Tuning an antibody against a DUF5026 protein

The target was a DUF5026 domain-containing protein from an uncultured Selenomonas species, and the sequence used may be just one domain of it.

Target sequence: MALVITKESPLFDLEKIGVGDFVRARHRTWKEHINGIVVYVCAEKAQIVYLPKIHRATRYFTIRAQEIQNGEWAIVHSRDLASVEKVEMTNGYD

The binder was an antibody Fv, with heavy and light variable domains numbered sequentially along each chain.

Starting design: VH: EVKLEESGGGLVQAGGSMKLSCVASGFTLSLYHMNWVRQSPEKGLEWVAEIENKIFGSATHYAESVKGRFSISRDDSRSTVYLQMNNLRAEDTGIYYCTRNAELDGQFIKYWGQGTSVTVSS VL: DIVLTQSPASLAVSPGQRATISCRPSESVSDEVNDWLNWFQQKPGQPPKLLIYAASNLESGVPARFTGSGSGTDFSLNIHPMEEDDIAMYFCQQSFDDKRTFGGGTKLEIK

Structure prediction before any mutation:
Amino acid sequence: MALVITKESPLFDLEKIGVGDFVRARHRTWKEHINGIVVYVCAEKAQIVYLPKIHRATRYFTIRAQEIQNGEWAIVHSRDLASVEKVEMTNGYD
Amino acid sequence: EVKLEESGGGLVQAGGSMKLSCVASGFTLSLYHMNWVRQSPEKGLEWVAEIENKIFGSATHYAESVKGRFSISRDDSRSTVYLQMNNLRAEDTGIYYCTRNAELDGQFIKYWGQGTSVTVSS
Amino acid sequence: DIVLTQSPASLAVSPGQRATISCRPSESVSDEVNDWLNWFQQKPGQPPKLLIYAASNLESGVPARFTGSGSGTDFSLNIHPMEEDDIAMYFCQQSFDDKRTFGGGTKLEIK
């Protein structure tokens, strides 16, 4: 459990995730992963910027620590692009 | 809780100018894309303008019908978004809503204010 | 601009029955990640309220009797069973490109 400290109100571990980190993420409502770069992070959430293939404007999505604890995300995270940390999506039919 | 409160509407003559304000609370405005959407009986709901969050340089986008006449801006220190409307036409009449995009995917409009009414008389 | 054609413009449905509203974009609003089509409900004197995002995902607090389906250029909103609280205008809206557009709306009434 590298990215999130588990508790009643889960929070990002700011020693393990920061601005500039690489993220490849898929939310349970998405058909595919999105690759992006962390541009903002606080204890409760991280905002990731990405360039969609067919859009002109820069887009973003937000990963909330609570959503990770809920099992809503599949995430590949890396600070150095040589080692990676993974979060596996759990069965999120709820 | 996310709250958006528009102000500055009213009656204006065609060719005139008006500036709308949207005061935001319950979130850090600088992290979000913000929009103006208007509604009239004749044209229904019409997206007007977007300003991107501060991290992406607050880039602006406009509907073709208002390009060159309207200007969206933000003052993140006052948690306020503005819409400057110039050279107003009768077809600009409507209720103007301030909107914020969703958290999960920043392209989906989710939160709306109550709107401010703009009437352009000839 | 992507034009969203809604049908019907008005619909009256008996309580307990099924209401179906169609939205047809002039070009695909789907890509490999999402179907970029939302549904909004608007009651008189109120701003629109998000019901369904990305074609089929129910917004928090929205009753399960609302379902969205479709992809590409053909989308629908279903309400079953129809209740009096569902009397409203309904709009589809696309977020596929930077210029968001709305459908013309469908007025839903009790028969």

The site spanned a set of strands, including target Val39, Tyr40, Lys45, Gln47 and Arg59 through Thr62, and the loops at Thr29 to Glu32 and Lys53 to Thr58. Each variant was compared with the best design so far, called the parent sequence. Every structure here, and every gain, loss or tie, was a computational estimate rather than a measurement.

1. Heavy Glu103→Asp left computed binding about unchanged. In the third heavy binding loop, CDR-H3, the glutamate had formed salt bridges with target Lys45 and Arg64. The shorter aspartate kept Arg64 but lost Lys45 and some hydrogen bonding to target Thr62. A new salt bridge from heavy Asp105 to target Arg59 may have compensated. The parent sequence stayed.

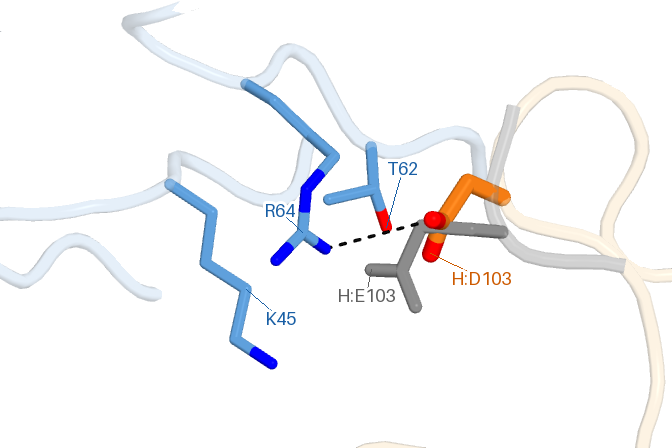
Heavy Glu103→Asp near target Lys45, Thr62 and Arg64, with the old side chain in gray, the new one in orange and target residues in blue. The close-ups each come from a single predicted structure, whose polar contacts are dashed; the text counts only contacts that most of the models share.

2. With heavy Asp105→Pro, the variant ranked about level and was not kept. The aspartate had only grazed the target, whereas proline packed against target Trp30, Ile34, Tyr50 and Phe61. However, heavy Glu103 lost its salt bridge to target Lys45, and heavy Glu103 and Leu104 lost backbone hydrogen bonds to target Thr62. The rigid ring seemed to trade polar contacts for nonpolar ones.

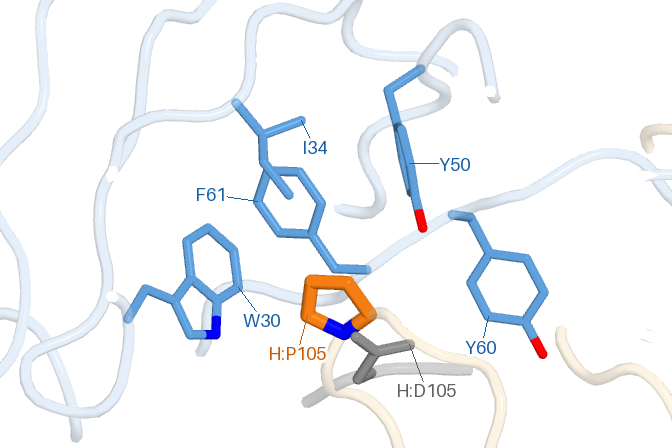
Heavy Asp105→Pro with target Trp30, Ile34, Tyr50, Tyr60 and Phe61.

3. Heavy Glu103→Tyr together with light Asp31→Lys ranked far lower and was discarded. No reliable model of the complex emerged. Tyrosine could not replace the glutamate's salt bridges to target Lys45 and Arg64, and the lysine put a positive charge where the aspartate's backbone had bonded to target Lys31. Losing acids beside basic residues was a plausible cause, though neither substitution was tested alone.

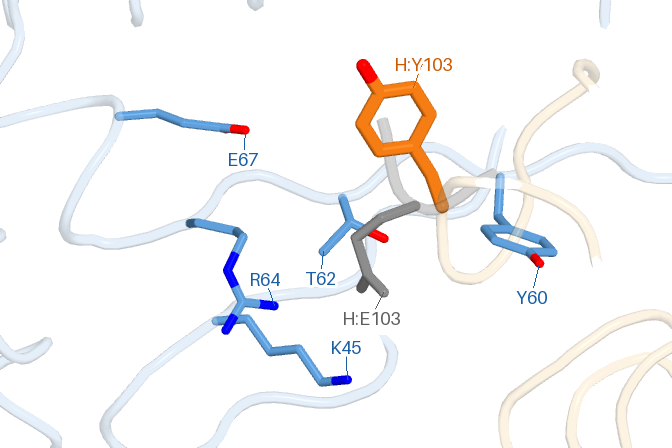
Heavy Glu103→Tyr, laid onto the earlier design's pose, with target Lys45, Tyr60, Thr62, Arg64 and Glu67.

4. Pairing heavy Gln107→Asp with light Asn57→Gly sent computed binding sharply down. The glutamine had rested against target Arg59, and the asparagine against target Thr29. An acid beside an arginine might look attractive, but aspartate shortened the side chain at one contact while glycine removed it at the other. The variant's placement on the target was too uncertain to show which mattered, and it was dropped.

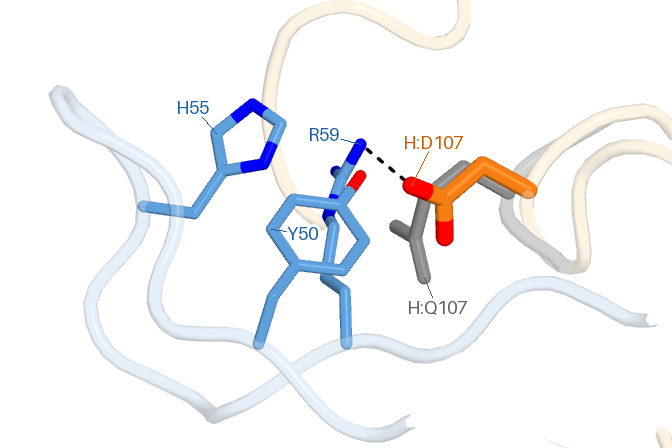
Heavy Gln107→Asp near target Tyr50, His55 and Arg59.

5. Heavy Ile55→Tyr plus heavy Leu104→Phe was expected to enhance affinity. In CDR-H2, the isoleucine had touched target Val39, and tyrosine reached Tyr40 as well. In CDR-H3, phenylalanine kept the leucine's contacts with target His27, Trp73 and the Thr62 backbone, and added Trp30. Larger rings probably covered these aromatic patches better, although the credit could not be divided. Despite some lost polar contacts elsewhere, this became the parent sequence.

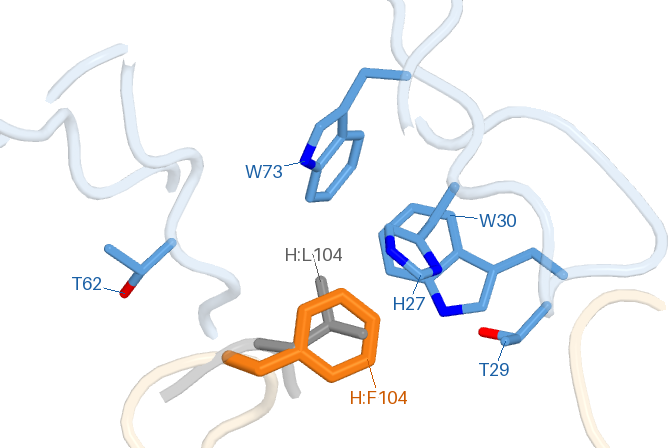
Heavy Leu104→Phe among target His27, Thr29, Trp30, Thr62 and Trp73.

6. Heavy Asn53→Gln with light Asp97→Glu made little predicted difference. The glutamine preserved the hydrogen bond to target Gln47 and gained packing on Tyr60, while the glutamate settled against target His55, which aspartate had only brushed. Meanwhile, heavy Phe56 lost contact with target Arg59 and Tyr60, so the longer side chains may simply have redistributed the packing. Neither was carried forward.

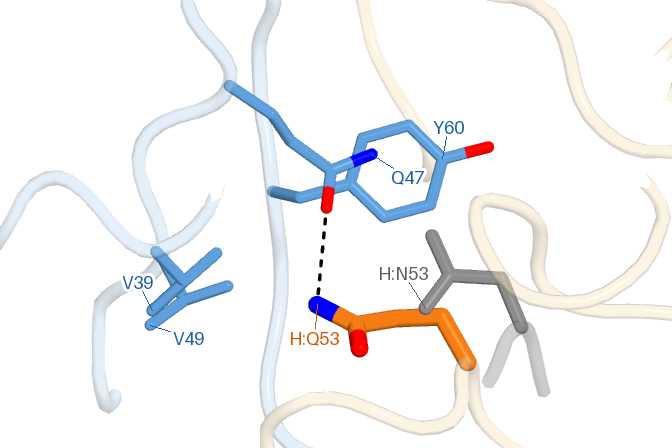
Heavy Asn53→Gln with target Val39, Gln47, Val49 and Tyr60.

7. The variant combining heavy Glu52→Gln and light Phe96→Tyr ranked higher and became the parent sequence. The glutamate had scarcely reached target Thr58, but glutamine, whose amide can donate a hydrogen bond, engaged its backbone. In CDR-L3, the ring shifted from target Ile54 and His55 to packing and hydrogen bonding with Arg56, while the backbone bond to Arg59 remained. Either substitution, or both, could have supplied the gain.

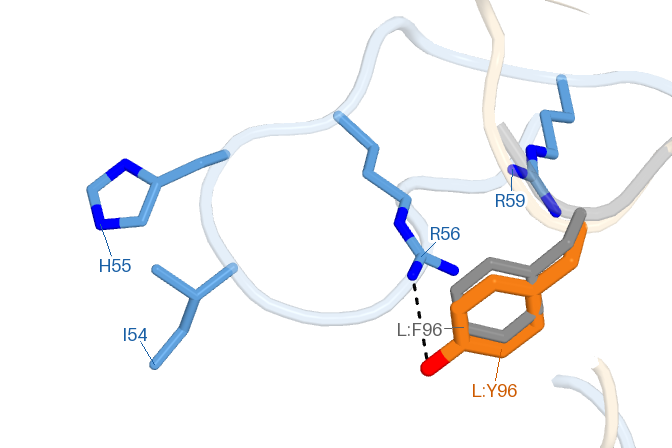
Light Phe96→Tyr beside target Ile54, His55, Arg56 and Arg59.

8. Heavy Gln107→Arg and light Glu32→Asp together were expected to reduce affinity greatly, and were rejected. Light Asp32 could still form a salt bridge with target Lys53. Heavy Arg107 packed against target Arg59 as the glutamine had, but brought like charges close together. Repulsion was the likelier explanation, although the pairing left it unproven.

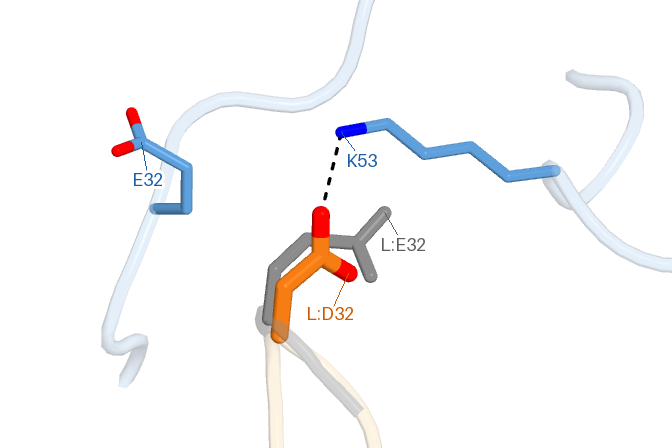
Light Glu32→Asp near target Glu32 and Lys53.

9. Computed binding went down with heavy Phe104→Met, so phenylalanine stayed. Methionine touched the same target residues, His27, Trp30 and Trp73, and kept the backbone bond to Thr62. Elsewhere, hydrogen bonds shifted, with heavy Gln52 losing target Thr58 and heavy Ala102 losing target Tyr60. The contacts did not clearly explain the drop, but a flexible chain may have fitted among the aromatic residues less well than a flat ring.

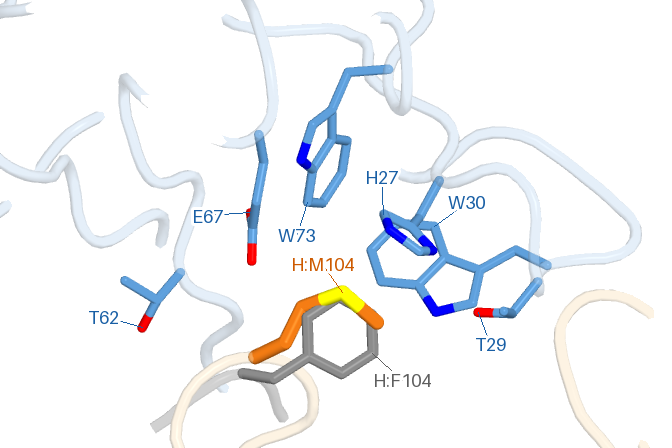
Heavy Phe104→Met among target His27, Thr29, Trp30, Thr62, Glu67 and Trp73.

10. Heavy Ala102→Ser was predicted to be neutral and was not adopted. Both residues bonded to target Tyr60 through their backbone, and the added hydroxyl found no partner on the target.

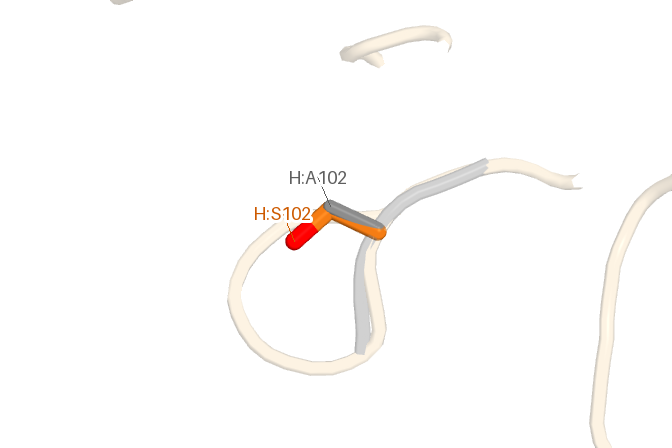
Heavy Ala102→Ser, with no target residue close enough to be drawn.

11. Heavy Phe56→Thr combined with heavy Phe104→Thr ranked about even with the parent sequence, which was retained. Heavy Thr56 kept contact with target Val49 and Thr58 but gave up Arg59 and Tyr60. Heavy Thr104 still touched target His27 and Trp73, lost Trp30 and gained a hydrogen bond to Glu67. The tie could have meant that neither substitution mattered, or that their effects cancelled.

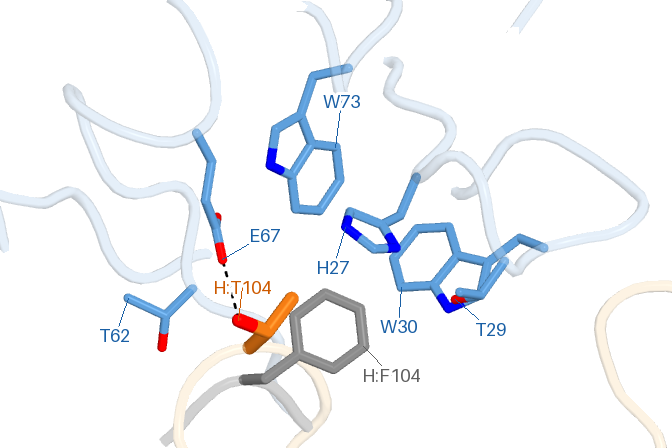
Heavy Phe104→Thr with target His27, Thr29, Trp30, Thr62, Glu67 and Trp73.

12. On its own, heavy Phe56→Thr raised computed binding and gave a new parent sequence. Threonine again touched only target Val49 and Thr58, and heavy Asn53 now packed on target Tyr60. The bulky ring may have been crowding its neighbor. This result also suggested that threonine at heavy 104 had cancelled the benefit in the previous variant.

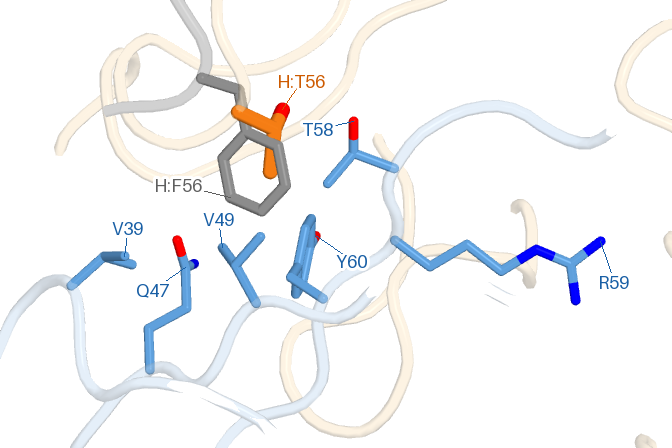
Heavy Phe56→Thr with target Val39, Gln47, Val49, Thr58, Arg59 and Tyr60.

13. Heavy Phe104→Ala with heavy Gly106→Leu ranked much lower and was set aside. Alanine lost the packing on target His27, Trp30 and Trp73 and the backbone bond to Thr62. Leucine touched target Tyr60 but lacked the glycine's backbone-to-backbone bond with it. Heavy Gln52 and Thr56 also lost their hold on target Thr58. Vacating the aromatic patch and crowding a close backbone approach could each have contributed.

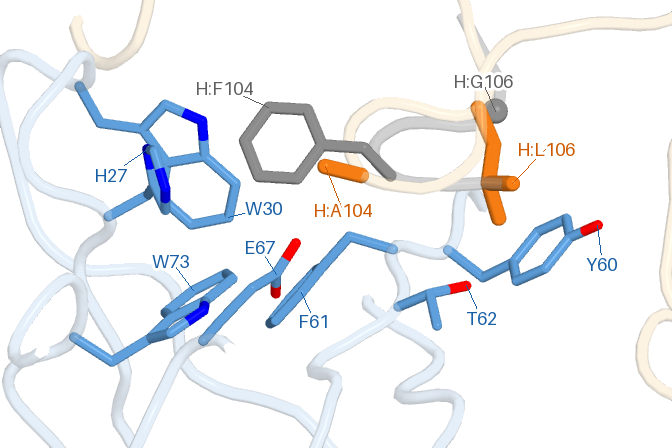
Heavy Phe104→Ala and Gly106→Leu with target His27, Trp30, Tyr60, Phe61, Thr62, Glu67 and Trp73.

14. Light Glu32→Ser had no clear effect on predicted affinity and was not kept. By now the glutamate lay only loosely near target Lys31, Glu32 and Lys53, and serine was similarly peripheral. Light Asp31 lost its backbone bond to target Lys31 without evident cost. The salt bridge to Lys53 seen in some earlier models appeared dispensable.

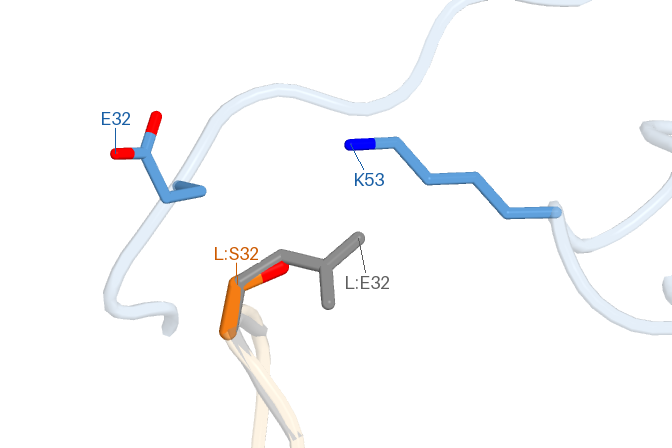
Light Glu32→Ser near target Glu32 and Lys53.

15. Light Tyr96→Ser also ranked about the same, leaving the parent sequence in place. Serine gave up the packing on target Arg56 but retained the backbone bond to Arg59. The ring therefore seemed to add little, hinting that heavy Gln52 had mattered more in variant 7.

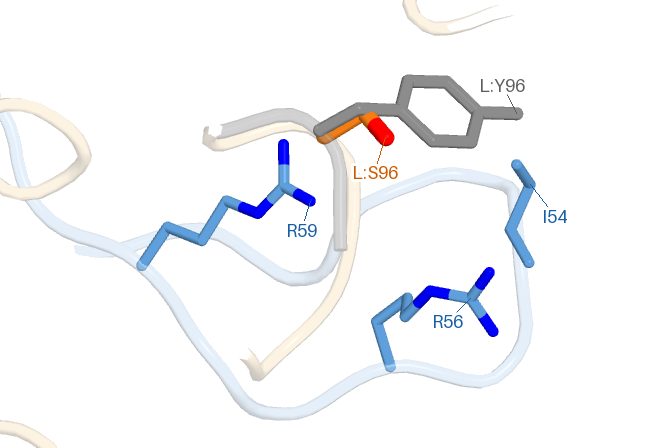
Light Tyr96→Ser beside target Ile54, Arg56 and Arg59.

The best design was variant 12, which ranked far above the start and had a confidently predicted interface. It carried heavy Glu52→Gln, Ile55→Tyr, Phe56→Thr and Leu104→Phe, plus light Phe96→Tyr.

Final design: VH: EVKLEESGGGLVQAGGSMKLSCVASGFTLSLYHMNWVRQSPEKGLEWVAEIQNKYTGSATHYAESVKGRFSISRDDSRSTVYLQMNNLRAEDTGIYYCTRNAEFDGQFIKYWGQGTSVTVSS VL: DIVLTQSPASLAVSPGQRATISCRPSESVSDEVNDWLNWFQQKPGQPPKLLIYAASNLESGVPARFTGSGSGTDFSLNIHPMEEDDIAMYFCQQSYDDKRTFGGGTKLEIK

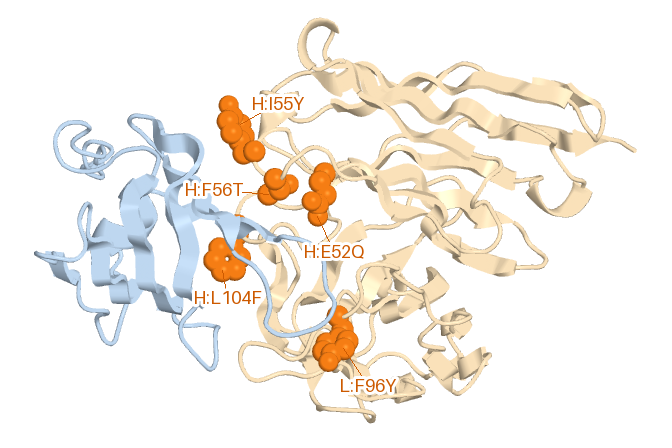
The whole final complex, with the target in pale blue, the binder in pale orange and side chains that differ from the start as orange spheres.

The predictions favored a CDR-H3 that followed the backbone of target Tyr60 and Thr62, with an acid at heavy 103 facing Arg64 and Lys45, phenylalanine at heavy 104 against His27, Trp30 and Trp73, glycine at heavy 106 and glutamine at heavy 107. In CDR-H2, they favored a small threonine at heavy 56 beside target Val49 and Thr58. Tyrosine at heavy 55 over target Val39 and Tyr40, and a hydrogen-bond donor at heavy 52, also looked useful, though each arrived in a pair.

On the light chain, Val33 against target Trp30 and Ile34 and the acids at 31 and 35 near target Arg56 and Lys31 completed the modelled interface, while light 32 and 96 tolerated serine. The predictions argued against replacing the ring at heavy 104 with something smaller or more flexible. On the evidence of paired substitutions only, they also discouraged bulk at heavy 106, either charge at heavy 107, and removing the acids at heavy 103 and light 31.